Nanobody design against a Bacteroidota nucleotidyltransferase

The target, a nucleotidyltransferase from Bacteroidota: MELVERNRDQLIELCVNHKVGQLYIFGSALTNQFNESSDMDFLVQFGRIDLLEYFDNYMDFKEQLETLFGRSVDLIENQAIKNPIFRRVIDREKQLIYERKSA

The starting nanobody, numbered sequentially along its chain: QVQLVESGGGLVQAGGSLRLSCAASERSISDYIVGWFRQAPGKEREFVAAISWDGDSTDYADSVKGRFTISRDNNKNTISLQMNSLKPEDTAVYYCAAIRLGGDYDPGDPSLHWGQGTQVTVSS

Co-folded model of the target and the binder:
């Protein structure tokens, strides 16, 4: 969480520029096991994106998160999780770090 | 983890056709949105086409609309790109890529995967 807070302004800019509705962090970044070799795990809910733009938007967002945090990032779309056991676990562990105001 | 291998590239004359195939293994491709990208020497990778995991939506770069058709066959675990009316400017290495948007999440399995690429060369 300190790493997120140090980069909060840049993180917000990235989320705005990549049509992010909500962004959560989960996994080892929320534990005392987190270290310099740990990946960061993000759960994302995008707003409206045409399929044409989706791959470029996803890949650029992931790459820019990796640049911002200096490590590998796994970026999972929230609606992709269908396993009810994993859904329960991630919903319990996740922490909201960005939310776009919507109409 | 899903593994992706492209095939079907080759040398073809302008106006000709090729059909690229992206074979997936280790995982069902039905849980993924899949796209084709290409990269010509000295140029940045560019988007070519994408298809949603359920097949209901497709999209194409303007430069290939009306000439290329993306399709998926979940029974064969493959994604295809039919390329018609080929032009010299279509010459590139073609890559398939997949992003997991459905199915069971597996911790430690990256959501984004790339194939190794297949060369398409269109001669005048």
């Amino acid at each position: 969480m300190e790493l997120v807070e140090r980069n909060r302004d840049q993180l917000i800019e990235l989320c705005v520029n990549h049509k992010v509705g909500q962004l959560y962090i989960f996994g080892s970044a929320l534990t005392n096991q987190f270290n310099e070799s740990s990946d960061m795990d993000f759960l994302v809910q995008f707003g409206r994106i045409d399929l044409l733009e989706y791959f470029d938007n996803y890949m650029d967002f992931k790459e820019q998160l990796e640049t911002l945090f200096g490590r590998s990032v796994d970026l999972i779309e929230n609606q992709a999780i269908k396993n009810p056991i994993f859904r329960r676990v991630i919903d319990r562990e996740k922490q909201l770090i960005y939310e776009r105001k919507s109409a | 983890q899903v593994q992706l291998v492209e095939s079907g590239g080759g040398l073809v004359q302008a106006g000709g056709s090729l059909r690229l195939s992206c074979a997936a293994s280790e995982r069902s491709i039905s849980d993924y949105i899949v796209g084709w990208f290409r990269q010509a020497p000295g140029k940045e990778r560019e988007f070519v086409a994408a298809i949603s995991w359920d097949g209901d939506s497709t999209d194409y770069a303007d430069s290939v609309k009306g000439r290329f058709t993306i399709s998926r066959d979940n029974n064969k675990n493959t994604i295809s790109l039919q390329m018609n009316s080929l032009k010299p400017e279509d010459t590139a290495v073609y890559y398939c890529a997949a992003i997991r948007l459905g199915g069971d999440y597996d911790p430690g399995d990256p959501s984004l995967h790339w194939g190794q690429g297949t060369q398409v060369t269109v001669s005048s």

All structures and effects on binding here are a model's predictions, plausible but not measured.

1. Problem: The starting binder is the first baseline. What happens on changing alanine 50 to tryptophan in CDR2 and serine 111 to tyrosine in CDR3? Solution: The variant ranks worse. The model places neither it nor the baseline reliably on the target, so there are no contacts to explain the difference. Both swaps are dropped.

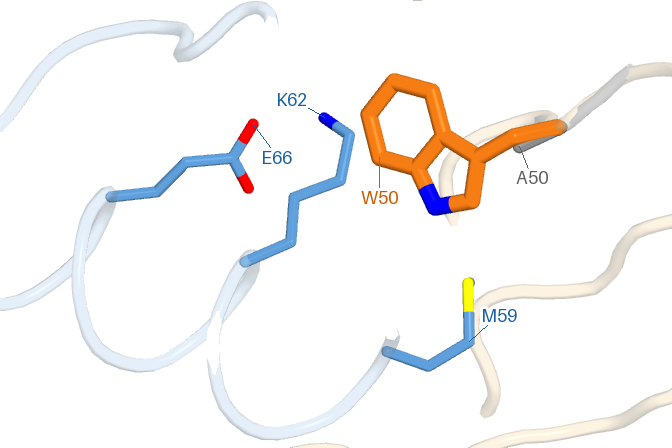
Alanine 50 to tryptophan, with the old binder laid onto the new pose by target Met59, Lys62 and Glu66; close-ups show old side chains in gray, new ones in orange and target residues in blue. Here and below, any dashes link polar atoms that lie close in one sampled model; the description keeps to bonds found in a majority of the models.

2. Problem: What about alanine 50 to valine, with leucine 101 to threonine in CDR3? Solution: The pair is predicted to strengthen binding and becomes the baseline. A credible pose now appears, with binder Val50 against the target's helical Leu51 and Phe55, and binder Thr101 against target Tyr54. Valine's compact hydrocarbon suits such greasy neighbors, though either swap could account for the gain.

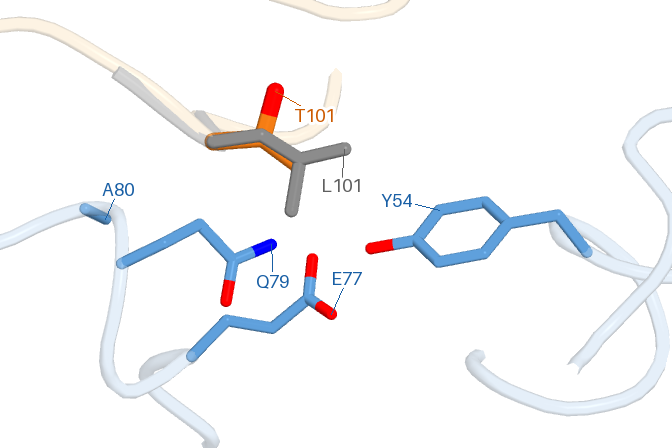
Leucine 101 to threonine, with target Tyr54, Glu77, Gln79 and Ala80.

3. Problem: Within CDR3, does it help to change threonine 101 to glycine and serine 111 to threonine? Solution: This variant is less likely to bind, by the model. In the baseline, Thr101 rests on target Tyr54, while Ser111 grazes target Tyr58 and the strand from Asp74 to Ile76. Glycine removes a packing side chain and loosens the loop, which may be why the pose becomes uncertain.

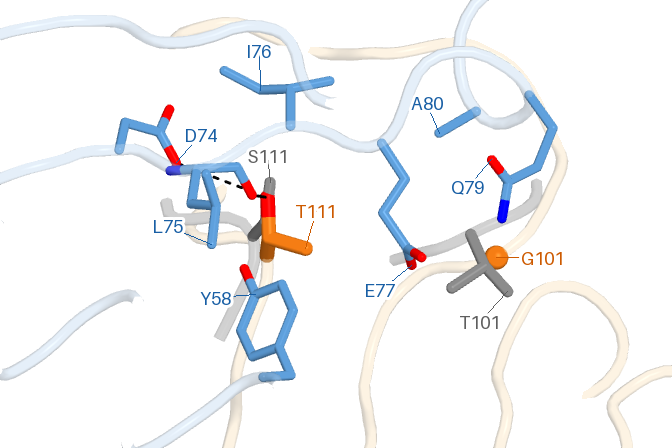
Serine 111 to threonine and threonine 101 to glycine, with target Tyr58, Asp74, Leu75, Ile76, Gln79 and Ala80.

4. Problem: How does CDR3 take isoleucine 99 to arginine plus aspartate 104 to isoleucine? Solution: The model predicts much weaker binding. Binder Ile99 normally lies against the target's aromatic Tyr54, Phe55 and Tyr58, and binder Asp104 hydrogen-bonds to the backbone of target Asn83. The swaps put a charge among rings and remove a hydrogen-bond acceptor. Either could explain why no dependable pose remains.

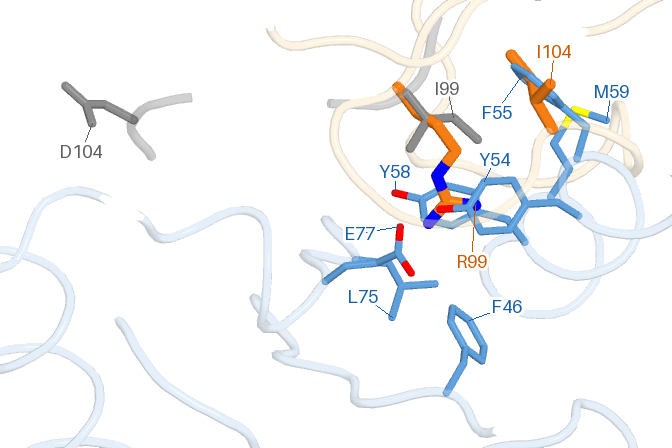
Isoleucine 99 to arginine and aspartate 104 to isoleucine, laid onto the earlier pose, with target Tyr54, Phe55, Tyr58 and Glu77.

5. Problem: Suppose we change glycine 35 to leucine in CDR1 and leucine 112 to glycine in CDR3. What follows? Solution: The complex is predicted to be strongly destabilized. Baseline Gly35 just brushes target Phe55, and Leu112 lightly meets target Tyr58, Met59 and Lys62. The variant has no settled pose, perhaps because leucine crowds the first site or glycine leaves a gap at the second.

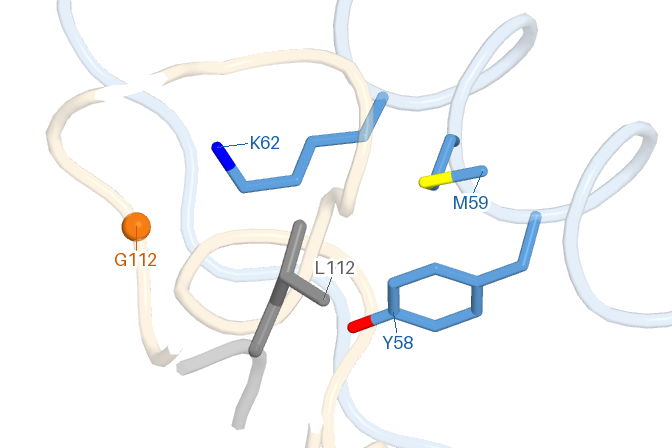
Leucine 112 to glycine, laid onto the earlier pose, with target Tyr58, Met59 and Lys62.

6. Problem: What is the effect of threonine 101 to proline and glycine 103 to proline, both in CDR3? Solution: The variant ranks far worse. Thr101 sits against target Tyr54 in the baseline, and Gly103 skims target Ala80, Ile81 and Lys82. Proline restricts the backbone and lacks an amide hydrogen, so the loop may be unable to follow this surface. The model can no longer place the binder with confidence.

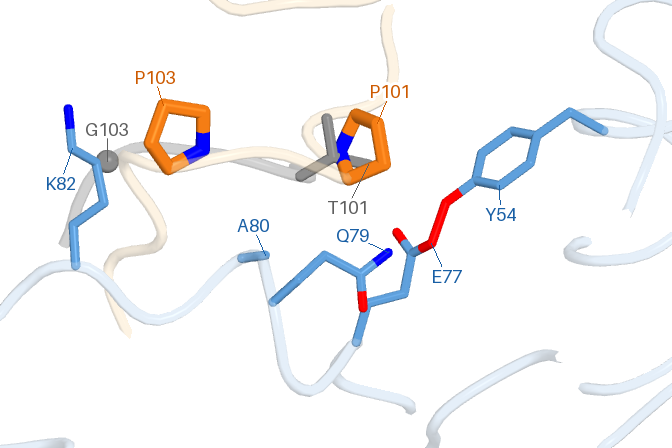
Threonine 101 to proline and glycine 103 to proline, with target Tyr54, Gln79, Ala80 and Lys82.

7. Problem: How does the binder fare with isoleucine 33 to serine in CDR1 and isoleucine 99 to leucine? Solution: These swaps are predicted to be harmful. Both isoleucines press on target Tyr54 and Phe55, with Ile33 also reaching Leu51 and Ile99 reaching Tyr58. Serine offers little nonpolar surface, and leucine branches at a different carbon. Either change might spoil the fit, and the variant's pose is unresolved.

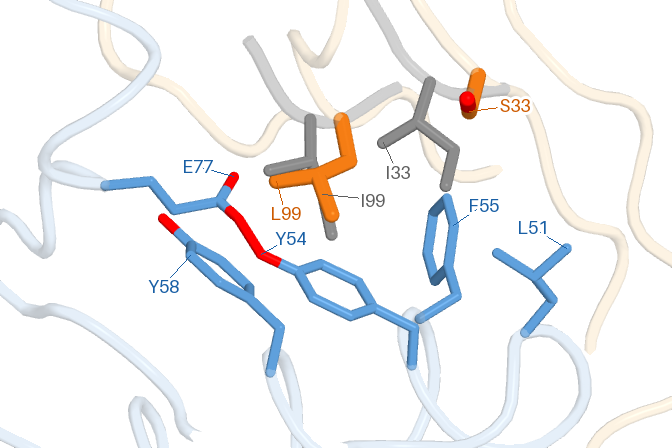
Isoleucine 99 to leucine and isoleucine 33 to serine, with target Leu51, Tyr54, Phe55 and Tyr58.

8. Problem: What comes of isoleucine 99 to tryptophan together with aspartate 104 to glutamate? Solution: Predicted binding weakens sharply. Tryptophan may be too large for the place Ile99 holds against target Tyr54, Phe55 and Tyr58. Glutamate keeps the charge of Asp104 but could overshoot the backbone of target Asn83. With no trustworthy pose, these remain guesses.

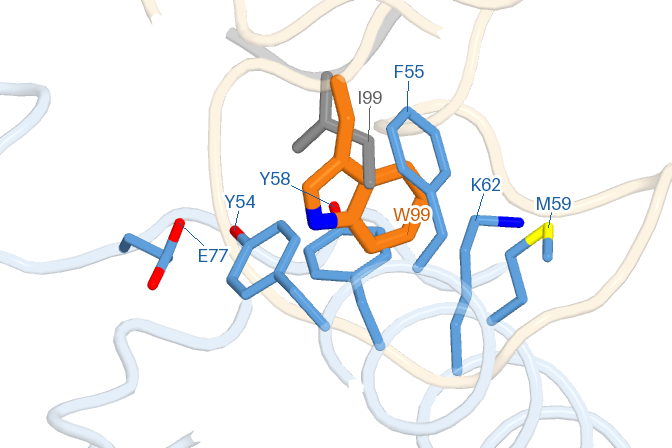
Isoleucine 99 to tryptophan, laid onto the earlier pose, with target Tyr54, Phe55 and Tyr58.

9. Problem: What does isoleucine 33 to phenylalanine do on its own? Solution: It ranks worse. Ile33 contacts target Leu51, Tyr54 and Phe55, whereas the Phe33 variant finds no convincing pose. Both side chains are hydrophobic, so the size and shape of the ring are the likely trouble.

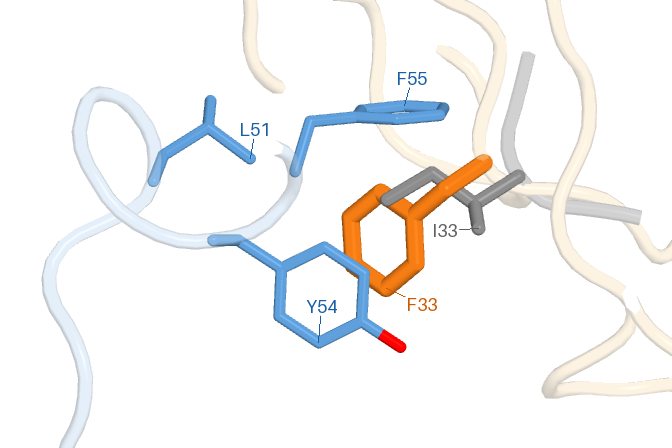
Isoleucine 33 to phenylalanine, with target Leu51, Tyr54 and Phe55.

10. Problem: Consider aspartate 59 to isoleucine in CDR2, with serine 111 to histidine. How do they compare with the baseline? Solution: By the model, this variant is much less likely to bind, and its placement is uncertain. Binder Asp59 leans on target Leu52, so isoleucine looks chemically reasonable, though it removes a charge. Histidine may be too bulky where Ser111 skirts target Tyr58 and Asp74 to Ile76. The two effects cannot be separated.

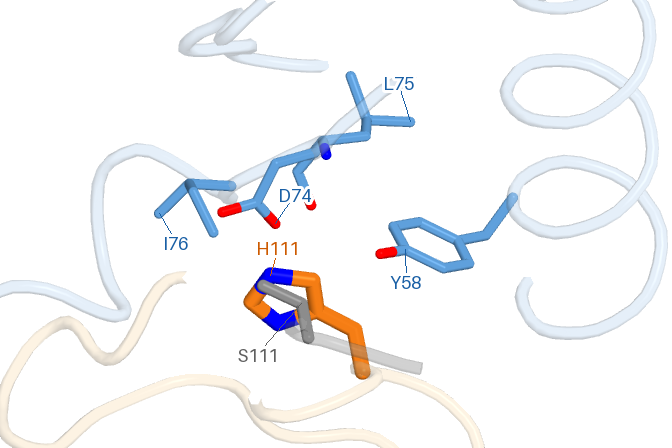
Serine 111 to histidine, with target Tyr58, Asp74, Leu75 and Ile76.

11. Problem: And serine 111 to glutamine alone? Solution: This swap is predicted to weaken binding. Gln111 packs against target Ile76, where serine makes only glancing contact with that strand and Tyr58. The firmer contact does not explain the loss, but a small side chain may simply fit better beside the strand. The baseline still carries only the swaps from variant 2.

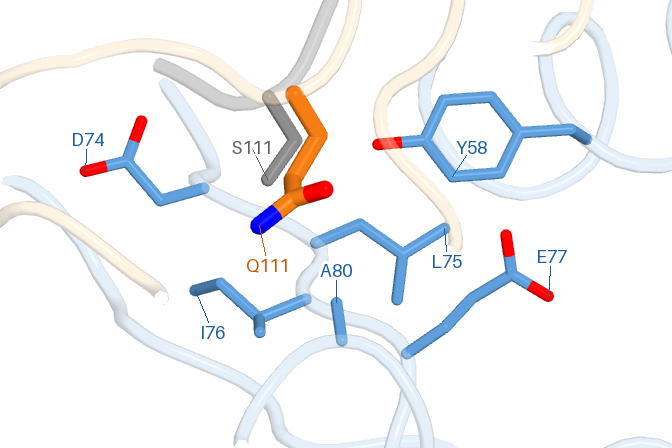
Serine 111 to glutamine, with target Tyr58, Asp74, Leu75 and Ile76.

12. Problem: In CDR2, what results from tryptophan 53 to tyrosine and aspartate 59 to glutamate? Solution: The pair is predicted to stabilize the complex, and both swaps enter the baseline. Glu59 reaches target Leu51 as well as Leu52, plausibly because its extra methylene adds nonpolar length while keeping the charge. Elsewhere, binder Ser111 gains a hydrogen bond to the backbone of target Leu75. Neither residue at 53 touches the target consistently, but an indirect contribution is possible.

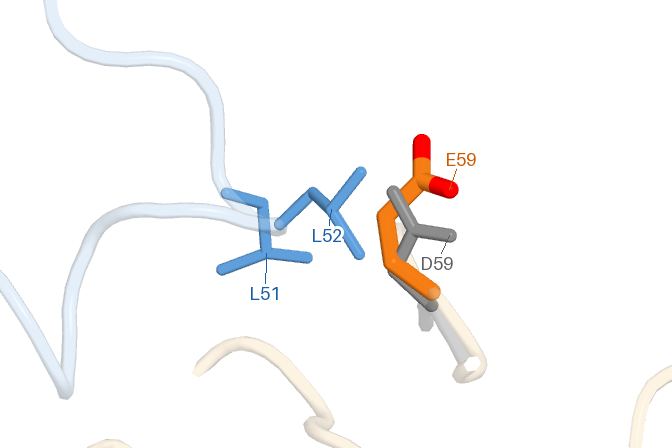
Aspartate 59 to glutamate, with target Leu51 and Leu52.

13. Problem: What happens when the only swap is isoleucine 33 to threonine? Solution: The variant ranks far better and becomes the baseline. Thr33 gives up target Leu51 but stays against Tyr54 and Phe55. Meanwhile, binder Thr101 gains hydrogen bonds to target Tyr54 and, through its own backbone, to Gln79, and the backbone of binder Gly102 bonds to target Lys82. Threonine keeps isoleucine's branching in a smaller side chain, which may let CDR3 settle closer while retaining a methyl group that serine lacks.

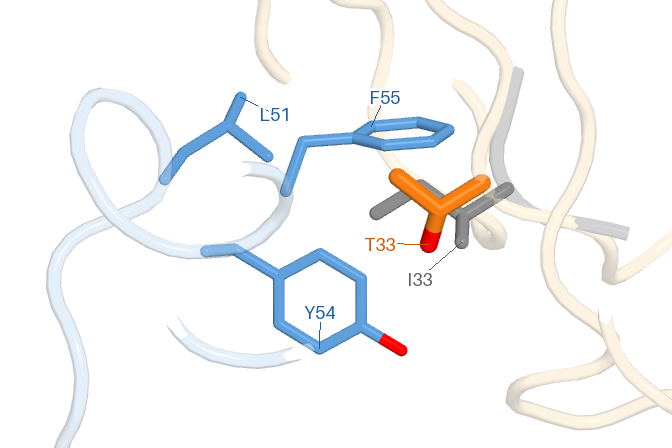
Isoleucine 33 to threonine, with target Leu51, Tyr54 and Phe55.

14. Problem: On this baseline, what do glutamate 59 to tyrosine and isoleucine 99 to tryptophan do? Solution: They are predicted to be very harmful. Rings replace the side chains that meet target Leu51 and Leu52, and Tyr54, Phe55 and Tyr58, respectively, and the pose becomes unreliable. Trp99 also features in variant 8, which makes crowding there a suspect, although it is never tested alone.

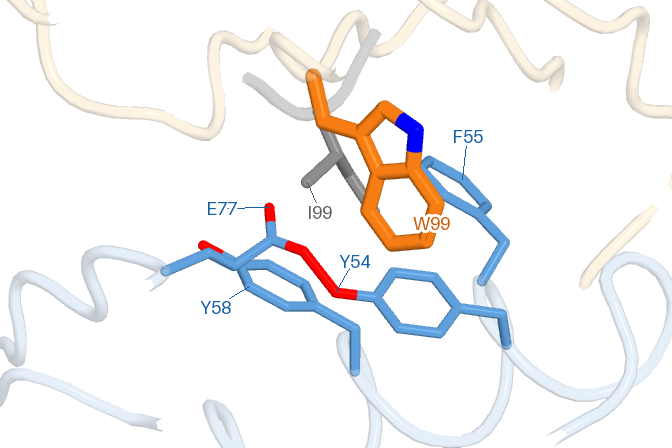
Isoleucine 99 to tryptophan, with target Tyr54, Phe55, Tyr58 and Glu77.

15. Problem: How about isoleucine 99 to tyrosine, with proline 110 to histidine in CDR3? Solution: The model expects a much less stable complex and offers no firm pose. Tyrosine may crowd the target aromatics that Ile99 fits against. Binder Pro110 hardly reaches target Asp74, but its rigidity could help shape the loop next to Ser111.

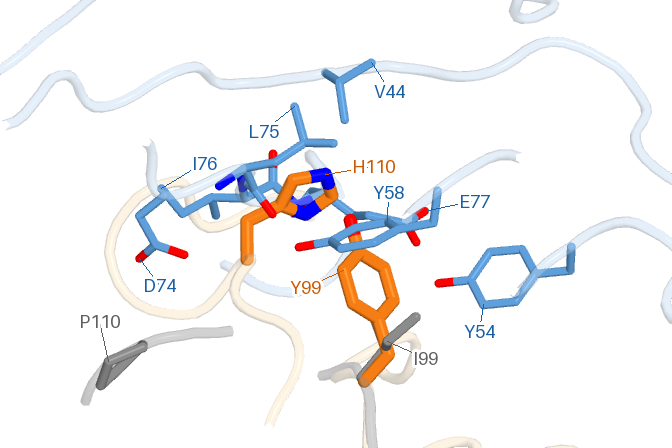
Isoleucine 99 to tyrosine and proline 110 to histidine, laid onto the earlier pose, with target Tyr54, Tyr58 and Asp74.

16. Problem: What if we change threonine 33 to glutamate and, in CDR2, serine 57 to arginine? Solution: This ranks far worse, with no clear pose. Thr33 lies against target Tyr54 and Phe55, and Ser57 is at the fringe of target Leu51. Both swaps bring long, charged side chains to a largely nonpolar patch, where shedding their water is probably costly.

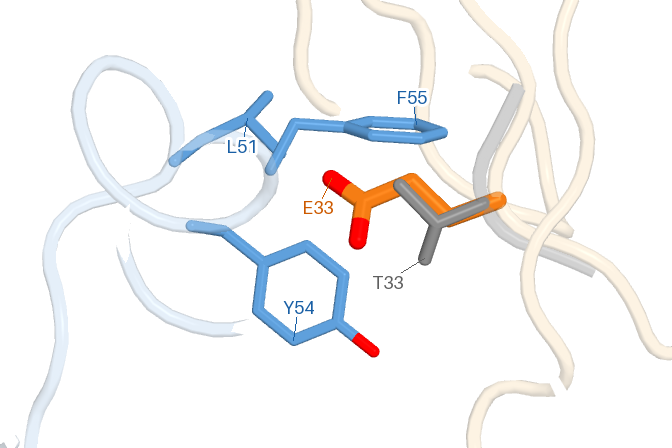
Threonine 33 to glutamate, laid onto the earlier pose, with target Leu51, Tyr54 and Phe55.

17. Problem: What is the result of valine 50 to proline and, in CDR3, glycine 102 to serine? Solution: Binding is predicted to weaken greatly. Pro50 still meets target Leu51 and Phe55, and Ser102 keeps the backbone bond to target Lys82 while adding a side-chain bond to it. However, binder Ser52 loses target Leu51, and binder Ala97 loses target Phe55. Proline may distort its strand, or serine may strain the loop, outweighing the added bond.

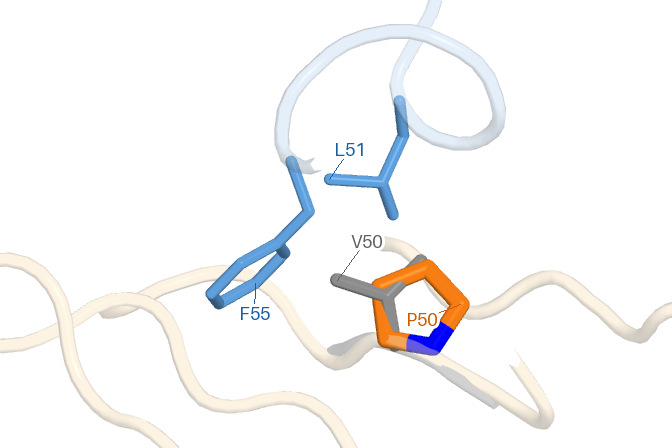
Valine 50 to proline, with target Leu51 and Phe55.

18. Problem: How do threonine 33 to methionine and isoleucine 99 to valine work together? Solution: The variant is far less likely to bind, by the model. Met33 adds target Leu51 to Tyr54 and Phe55, while the shorter Val99 keeps target Phe55 and Tyr58 but loses Tyr54. Binder Ser52 loses target Leu51, and Thr101 loses its bonds to target Tyr54 and Gln79. This largely reverses variant 13, consistent with bulk at 33 displacing CDR3, though valine may share the blame.

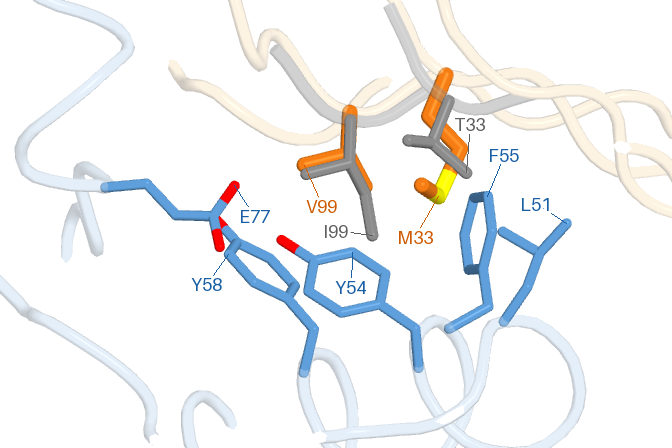
Isoleucine 99 to valine and threonine 33 to methionine, with target Leu51, Tyr54, Phe55 and Tyr58.

19. Problem: What do glycine 102 to alanine and serine 111 to aspartate bring? Solution: The variant ranks worse. Ala102 preserves the backbone bond to target Lys82. Asp111 keeps serine's bond to the backbone of target Leu75, and adds a hydrogen bond to Tyr58 and a salt bridge with Lys62. But it gives up serine's bonds to target Asp74 and puts a like charge beside it, a likely cost. Binder Thr101 and Leu112 gain packing on target Tyr54 and Met59, respectively, while binder Tyr105 loses target Phe86. Neither swap is kept.

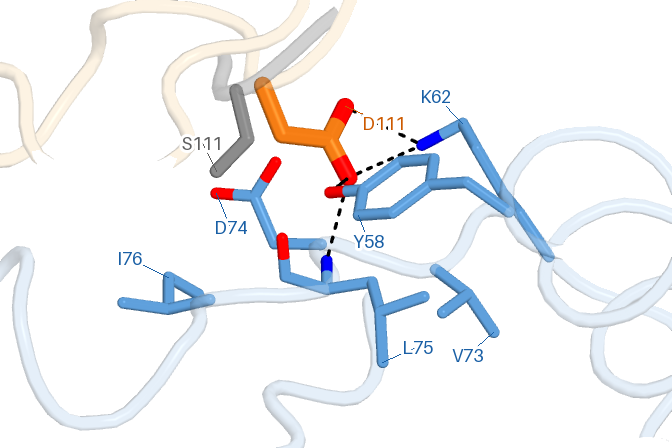
Serine 111 to aspartate, with target Tyr58, Lys62, Asp74 and Leu75.

The best design is variant 13, which carries Thr33, Val50, Tyr53, Glu59 and Thr101. It ranks far better than the start and has a confidently predicted interface.

Its sequence: QVQLVESGGGLVQAGGSLRLSCAASERSISDYTVGWFRQAPGKEREFVAVISYDGDSTEYADSVKGRFTISRDNNKNTISLQMNSLKPEDTAVYYCAAIRTGGDYDPGDPSLHWGQGTQVTVSS

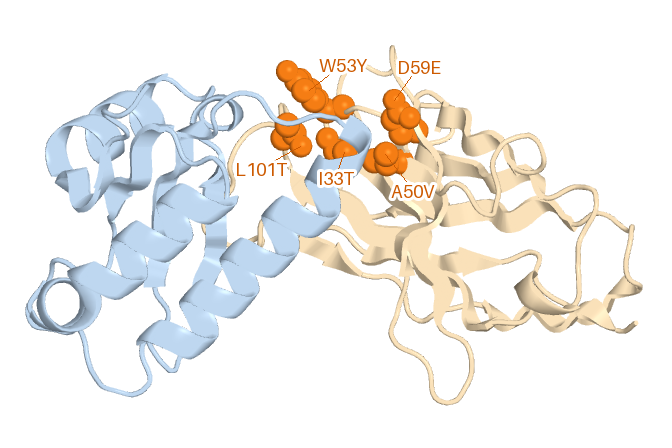
The whole final complex, with the target pale blue, the binder pale orange and the side chains that differ from the start as orange spheres.

What does this target want from a binder? The predictions favor compact side chains against its helical patch of Leu51, Leu52, Tyr54, Phe55 and Tyr58. On the binder, that means isoleucine at 99, valine at 50 and, on the clearest evidence, a small, branched threonine at 33, with glutamate at 59 reaching both target leucines. Framework Phe37, Phe47 and Trp114, never varied, extend the nonpolar cover over target Leu52, Phe55 and Met59.

Beside that patch, the model favors a CDR3 that supplies hydrogen bonds: Thr101 to target Tyr54 and Gln79, Gly102 to Lys82, Asp104 to the backbone of Lys82 and Asn83, and a small, neutral Ser111 to Asp74 and Leu75. Also untested, binder Tyr105 lies against target Phe26, Ile76, Ile81, Phe86 and Ile90, and binder Asp31 forms a salt bridge with target Lys82.

The predictions argue against bulk or charge at binder positions 33 and 99, larger or acidic residues at 111, and new prolines at 50, 101 or 103, though most of these come only from paired swaps. An added contact counts for little if it unsettles the surrounding packing and hydrogen bonds.